The target is cell division control protein 6 from Halodesulfurarchaeum formicicum.

Target sequence: METASLDVQRDTLNRLNKHQSMVYQIVFEQGPLNPGSIFEQYADRMDDPRTQRTVRKYLRKLTEYDLLTAEGISQTREYSVVPGAPEPE

Starting minibinder: SPLRRSEYSVAELEELISRTEYQIGRQIRFLARFIEENRPDAGNEDVRRKARRKKRWIKALKRFLAELFEALAAAKEREAAAAQ

Modelled complex:
């Protein structure tokens, strides 16, 4: 019997585009980390980076997918992967 | 905590344990590399704060792992009882 949360997490990870996957990888490696720092790492790694506004949208999407968790508000917001999150690929 | 409830099967908890052990290992290796790469700036408060945050995160993951082992023991009891 398939469990929705664990299998869904892996399926979601496998369906991310290359930009979202890079964002997930950075947070997996370096979290807890604020959105500005995440964007800096992301922009350094990508040949065709999206805007910081778009990366902040990816962070919200990844949180909606139960892959990331956020703490703090506004300018103190930091992201981590959820405990037990799948390894990035 | 959701881990003390009977929401997860033995198989699911074993998967979470495996994932969490891997996650902890990656965080420990990252912290070791971060410290080594920042040795010239070891006195910098931003560098020290980032290291402390990562250490605290690793400790939180280890606590989560301990909770998973407790939940696993309970899940094994539930599944054994259901099989009777």
């Amino acid at each position: 019997m398939e469990t929705a949360s664990l299998d869904v997490q892996r399926d979601t990870l496998n369906r991310l585009n290359k930009h979202q996957s890079m964002v997930y990888q950075i947070v997996f490696e370096q979290g807890p980390l604020n959105p500005g720092s995440i964007f800096e790492q992301y922009a350094d790694r990508m040949d065709d980076p999206r805007t910081q506004r778009t990366v902040r949208k990816y962070l919200r999407k990844l949180t909606e997918y139960d892959l990331l968790t956020a703490e703090g508000i506004s300018q103190t917001r930091e992201y981590s992967v959820v405990p037990g999150a799948p390894e990035p690929e | 905590s959701p881990l003390r409830r009977s929401e997860y099967s033995v198989a699911e908890l074993e998967e979470l344990i495996s994932r969490t052990e891997y996650q902890i290992g990656r965080q420990i290796r990252f912290l070791a590399r971060f410290i080594e790469e920042n040795r010239p700036d070891a006195g910098n408060e931003d560098v020290r704060r980032k290291a402390r945050r990562k250490k605290r995160w690793i400790k939180a993951l280890k606590r989560f792992l301990a909770e998973l082992f407790e939940a696993l023991a309970a899940a094994k009891e539930r599944e054994a009882a259901a099989a009777q």

Every structure and outcome here is computed, and none has been confirmed by experiment.

Is Y8I/K54Y an improvement or a regression over the starting binder, our first parent?

Prediction: a regression. Binder K54, on helix 2, hydrogen-bonds to the backbone of target E29 and G31, whereas tyrosine only grazes that stretch. Position 8, in the binder's opening loop, holds no lasting contact either way, so the lost bonds are the likelier cause.

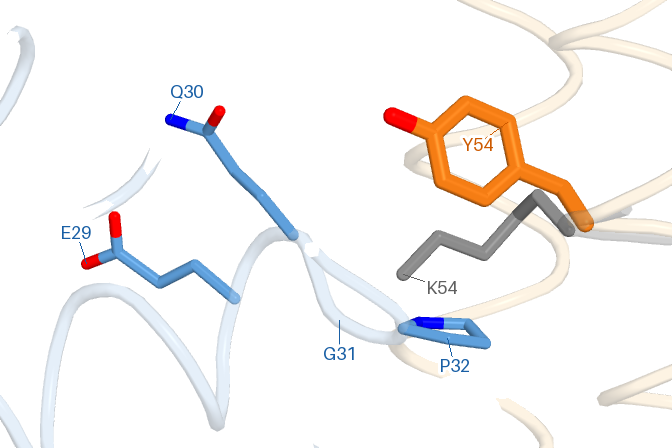
K54Y beside target E29, Q30, G31 and P32, with the old side chain gray, the new one orange and target residues blue. Each close-up shows one of several predicted models, with close polar atoms joined by dashes; only those that persist from model to model count as bonds in the text.

Would E15G/Q23N/R53K/K54R loosen the binder's grip?

Prediction: yes, drastically, with no reliable docked arrangement. In the parent, E15 and R53 form salt bridges with target R10 and E78, while Q23, on helix 1, hydrogen-bonds to the backbone of target V82 and G84. Asparagine may be too short for that job, but any of the changes could be responsible.

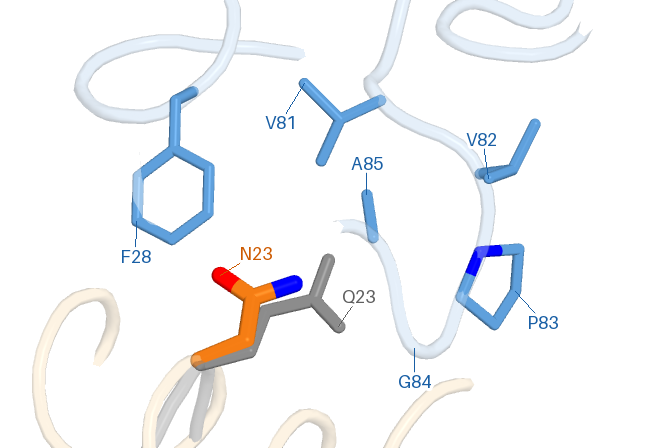
Q23N overlaid on the parent's pose, near target F28, V82 and G84.

Would E15M/R26Y/L61I/F64L be a step backward?

Prediction: yes, a long one. M15 and Y26 still touch the target but cannot form the parent's salt bridges to target R10 and E29. On helix 2, L64 stays against target P83, while I61 and the unchanged W57 lose it. Both charge pairing and nonpolar contact suffer.

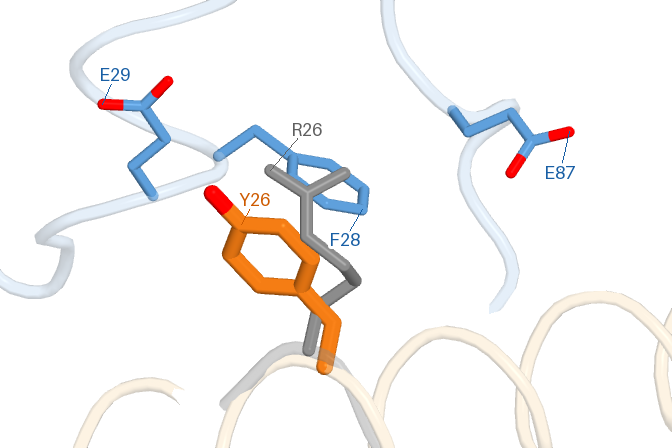
R26Y with target F28, E29 and E87.

Does R19K/K54M enhance affinity, reduce it or leave it alone?

Prediction: it reduces affinity sharply, and the binder finds no convincing placement. R19, on helix 1, hydrogen-bonds to target Q9 and the backbone of target L6 and G84. Lysine keeps the charge but lacks arginine's broad, branched head, which may be needed to span these partners. Methionine also removes the bonding group at binder position 54.

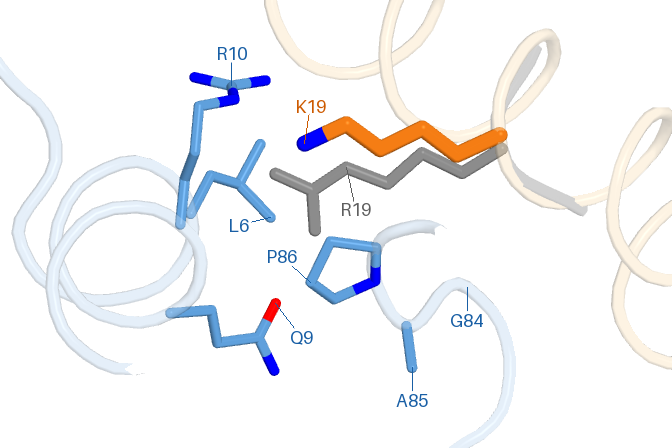
R19K overlaid on the parent's pose, near target L6, Q9 and G84.

Does E15Y/Q23D tighten or loosen the modelled complex?

Prediction: it loosens it greatly, leaving the binding mode uncertain. Tyrosine gives up the charge that pairs with target R10. Aspartate is shorter than glutamine and cannot donate hydrogen bonds, so it probably suits the target backbone at V82 and G84 poorly.

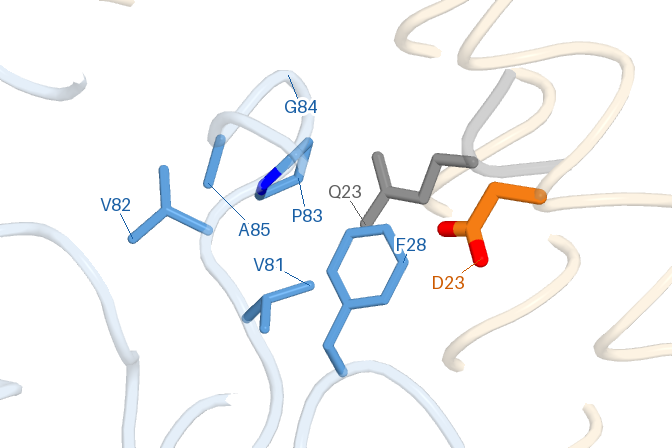
Q23D with target F28, V82 and G84.

Is E12R/L16M a gain or a loss for binding?

Prediction: a heavy loss, with no dependable pose. Early in helix 1, the parent's E12 hydrogen-bonds to target T3, and both E12 and L16 rest against target L6. Reversing a charge and swapping leucine for a more flexible chain may unsettle this corner.

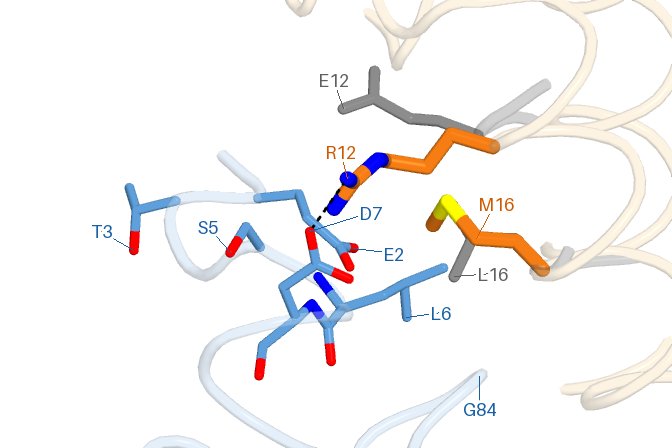
E12R/L16M around target T3 and L6.

If E12Q/F30Y/F64P were made, would the binder lose its hold?

Prediction: yes, much of it. Q12 keeps the bond to target T3 but leaves target L6, and Y30 shifts from target Q30 toward F28. P64 still meets target P83, though binder W57 no longer does. Proline lacks the backbone hydrogen a helix relies on, making it a plausible culprit.

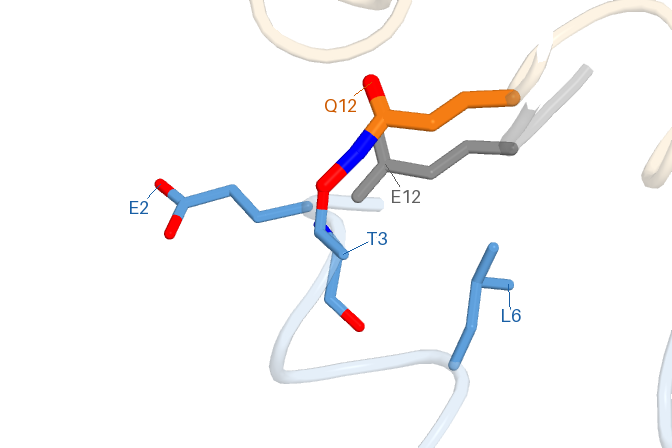
E12Q with target E2, T3 and L6.

Does L3Y/F30N move the binder forward or back?

Prediction: forward, and this candidate becomes the parent. Loop residue L3 had no regular partner. Tyrosine lies against target L6 and Q9 and hydrogen-bonds to Q9 and the backbone of target P83 and G84, using both its ring and its polar character. On helix 1, N30 adds bonds to the backbone of target Q30 and G31 that a phenylalanine side chain cannot make. Either change, or both, could explain the gain.

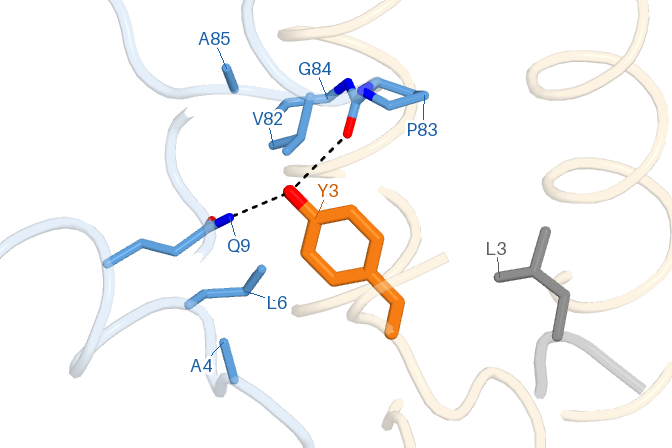
L3Y in an overlay of the two binders, near target L6, Q9, P83 and G84.

Is R19V/K54P affinity-enhancing, affinity-reducing or neutral?

Prediction: strongly affinity-reducing, without a trustworthy complex. Valine cannot reproduce R19's bonds to target Q9 and G84. Proline removes K54's bond, now to the backbone of target Q30, and may also kink helix 2.

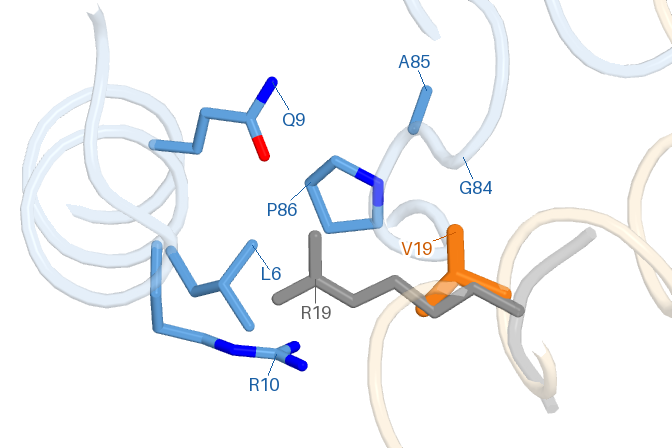
R19V overlaid on the parent's pose, near target Q9, G84 and P86.

Does R4S/R19M make the modelled complex tighter or looser?

Prediction: far looser, with no settled docking. Binder R4 has no persistent contact in the parent, so suspicion falls on position 19. Methionine offers length without arginine's hydrogen-bond donors, suggesting that reach alone is not enough.

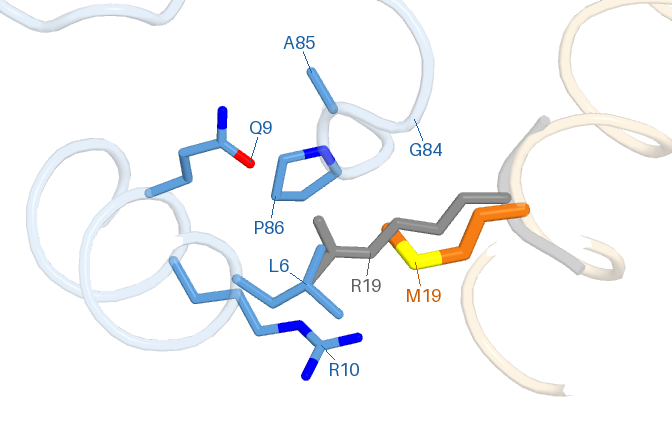
R19M with target Q9, G84 and P86.

Does Q23E/R33Y/R53I improve on the parent?

Prediction: no, it is a severe regression, and the pose is unreliable. Glutamate matches glutamine's size but cannot donate to the target's backbone carbonyls. Isoleucine gives up R53's salt bridge to target E78 and its bond to the backbone of target T76. Binder R33 only brushes target E29, so its replacement probably matters less.

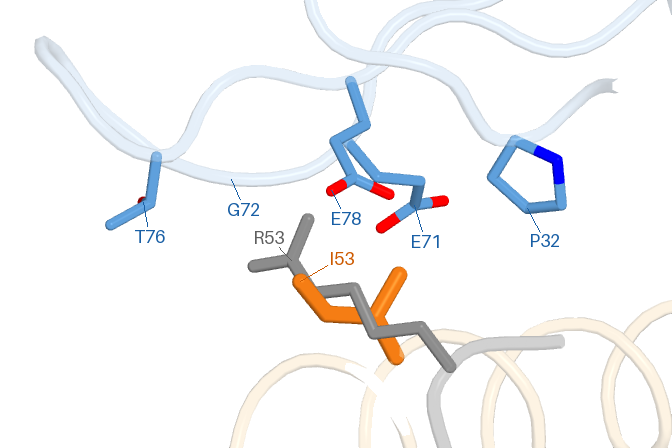
R53I with target P32, T76 and E78.

Would N30H/K50R/R53S weaken the grip?

Prediction: no, the grip tightens, and all three changes carry forward. H30 sits against target E29 and Q30 without asparagine's backbone bonds. On helix 2, R50 reaches target L33, where lysine had no stable contact. S53 touches target P32 and replaces the salt bridge to target E78 with a hydrogen bond. Arginine is therefore dispensable at 53, though the source of the gain is unresolved.

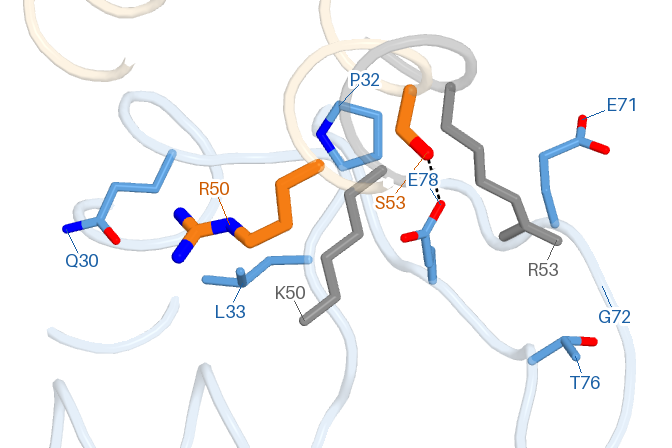
R53S/K50R around target P32, L33 and E78.

Is Y22K/K54N/L68Y a step backward?

Prediction: no, more like standing still, so the parent stays. Lysine loses Y22's contact with target F28 and its hydrogen bond to target E87. N54 merely skims target G31 and P32, giving up K54's backbone bonds. However, Y68 reaches target P83, and the binder shifts, bringing T20 and Q27 into bonds with the target backbone. These gains may offset the losses.

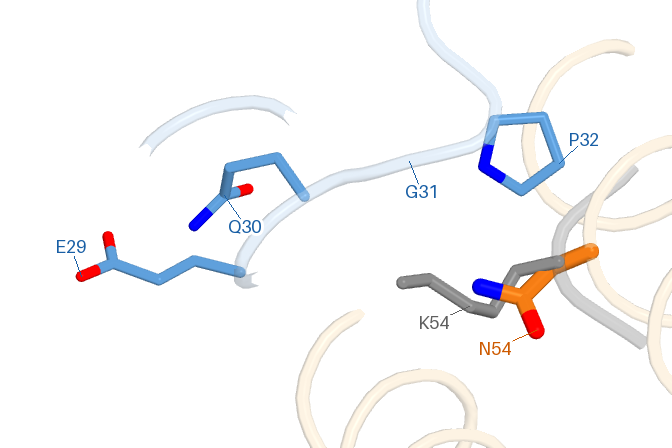
K54N with target E29, G31 and P32.

What does K54L/L61K do to affinity?

Prediction: it reduces it steeply, and no credible pose emerges. Leucine cannot keep K54's bonds to target E29 and G31. Lysine puts a charge where L61 meets the nonpolar ring of target P83, probably a poor match.

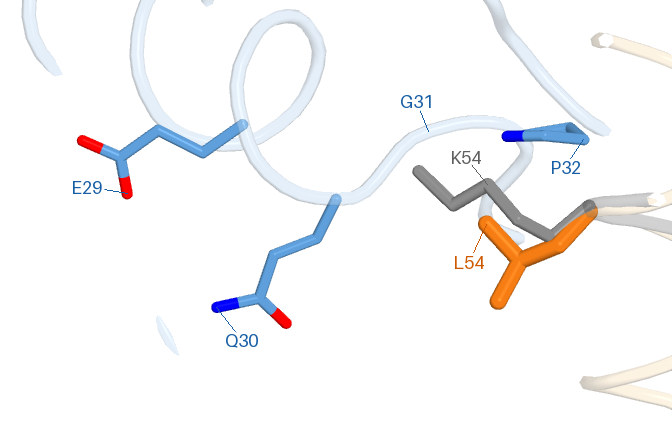
K54L with target E29, G31 and P32.

In the model, does R33L/L61K/F64W tighten or loosen the complex?

Prediction: it loosens it badly, leaving the placement in doubt. Leucine removes the salt bridge R33 makes to target E29 in this parent. Beside target P83, the binder takes on both a charge and a bulkier ring. Sharing L61K with the previous candidate makes that change a suspect, without isolating it.

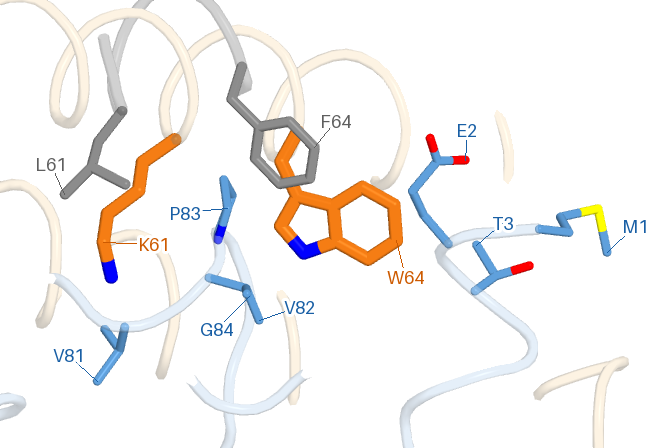
F64W/L61K near target V82, P83 and G84.

Does Y8S/E15M/Q23M bind better or worse than the parent?

Prediction: much worse. S8 loses tyrosine's faint touch on target T3, and M15 forfeits the salt bridge to target R10. M23 nestles against target F28 and V81 instead of bonding to the backbone, while the unchanged R19 loses its bonds to target L6 and Q9. Added nonpolar contact seems a poor substitute for this polar network.

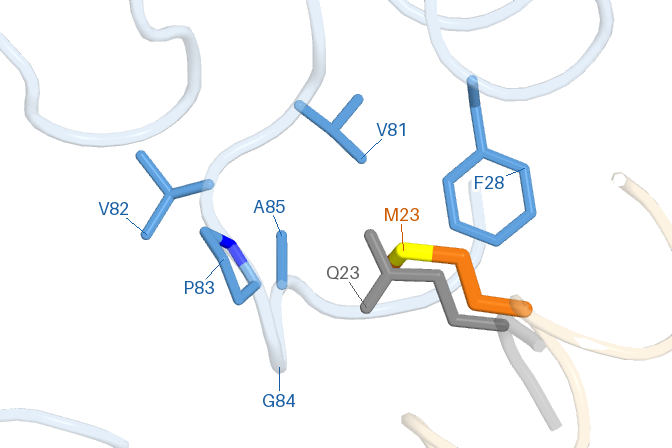
Q23M with target F28, V81, V82 and G84.

Would P2I/Y8M/H30D/K59R cost the binder its grip?

Prediction: no, it grips more firmly, and the changes are kept. In the opening loop, I2 settles against target D66 and V82, where proline had no steady partner, and M8 meets target L6. D30 retains contact with target Q30, while position 59 stays out of the interface. The loop's new nonpolar contacts are a plausible explanation, though no change is tested alone.

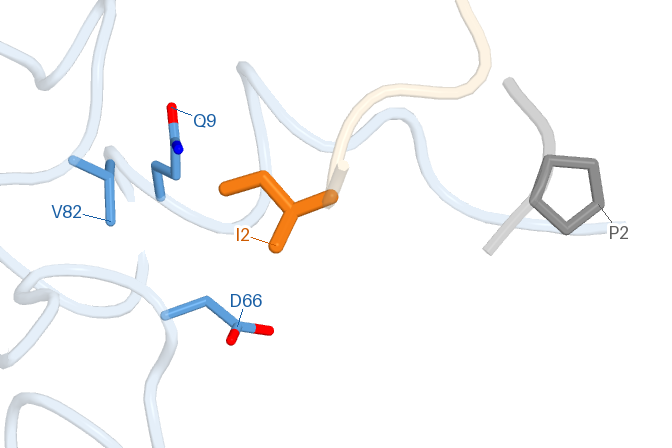
P2I in an overlay of the two binders, near target Q9, D66 and V82.

That candidate is the best overall, with a confidently modelled interface and far better predicted binding than the start. It carries P2I/L3Y/Y8M/F30D/K50R/R53S/K59R.

Final sequence: SIYRRSEMSVAELEELISRTEYQIGRQIRDLARFIEENRPDAGNEDVRRRARSKKRWIRALKRFLAELFEALAAAKEREAAAAQ

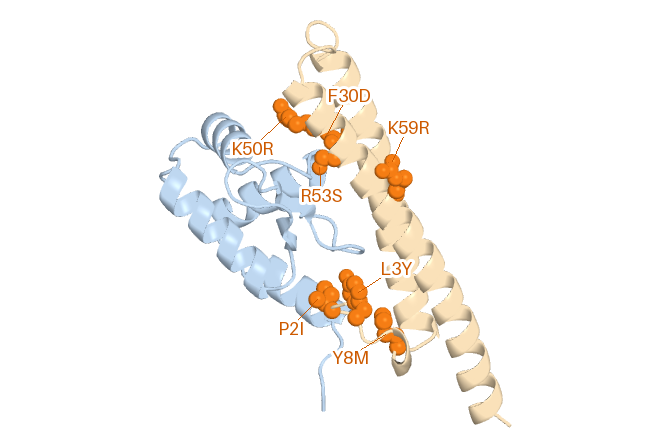
The final complex, with the target pale blue, the binder pale orange and side chains that differ from the start as orange spheres.

Because changes always come in groups, the preferences at individual positions are inferences. On helix 1, the predictions favor arginine at 19 and glutamine at 23 for hydrogen bonds around target Q9, V82 and G84, plus glutamate at 15 opposite target R10. Every candidate replacing one of these fares far worse, even with a similar side chain. Near target Q30, the improved designs all have asparagine, histidine or aspartate at 30.

In the opening loop, they favor tyrosine at 3, which combines surface contact with hydrogen bonding, and nonpolar side chains at 2 and 8 against target V82 and L6. On helix 2, they favor W57, L61 and F64 around target P83, a small polar serine at 53 facing target E78, and lysine at 54 for the target backbone near Q30, although asparagine is tolerated there alongside other changes. They argue against proline within helix 2, a charge at 61, and trading helix 1's key polar bonds for greasy contact.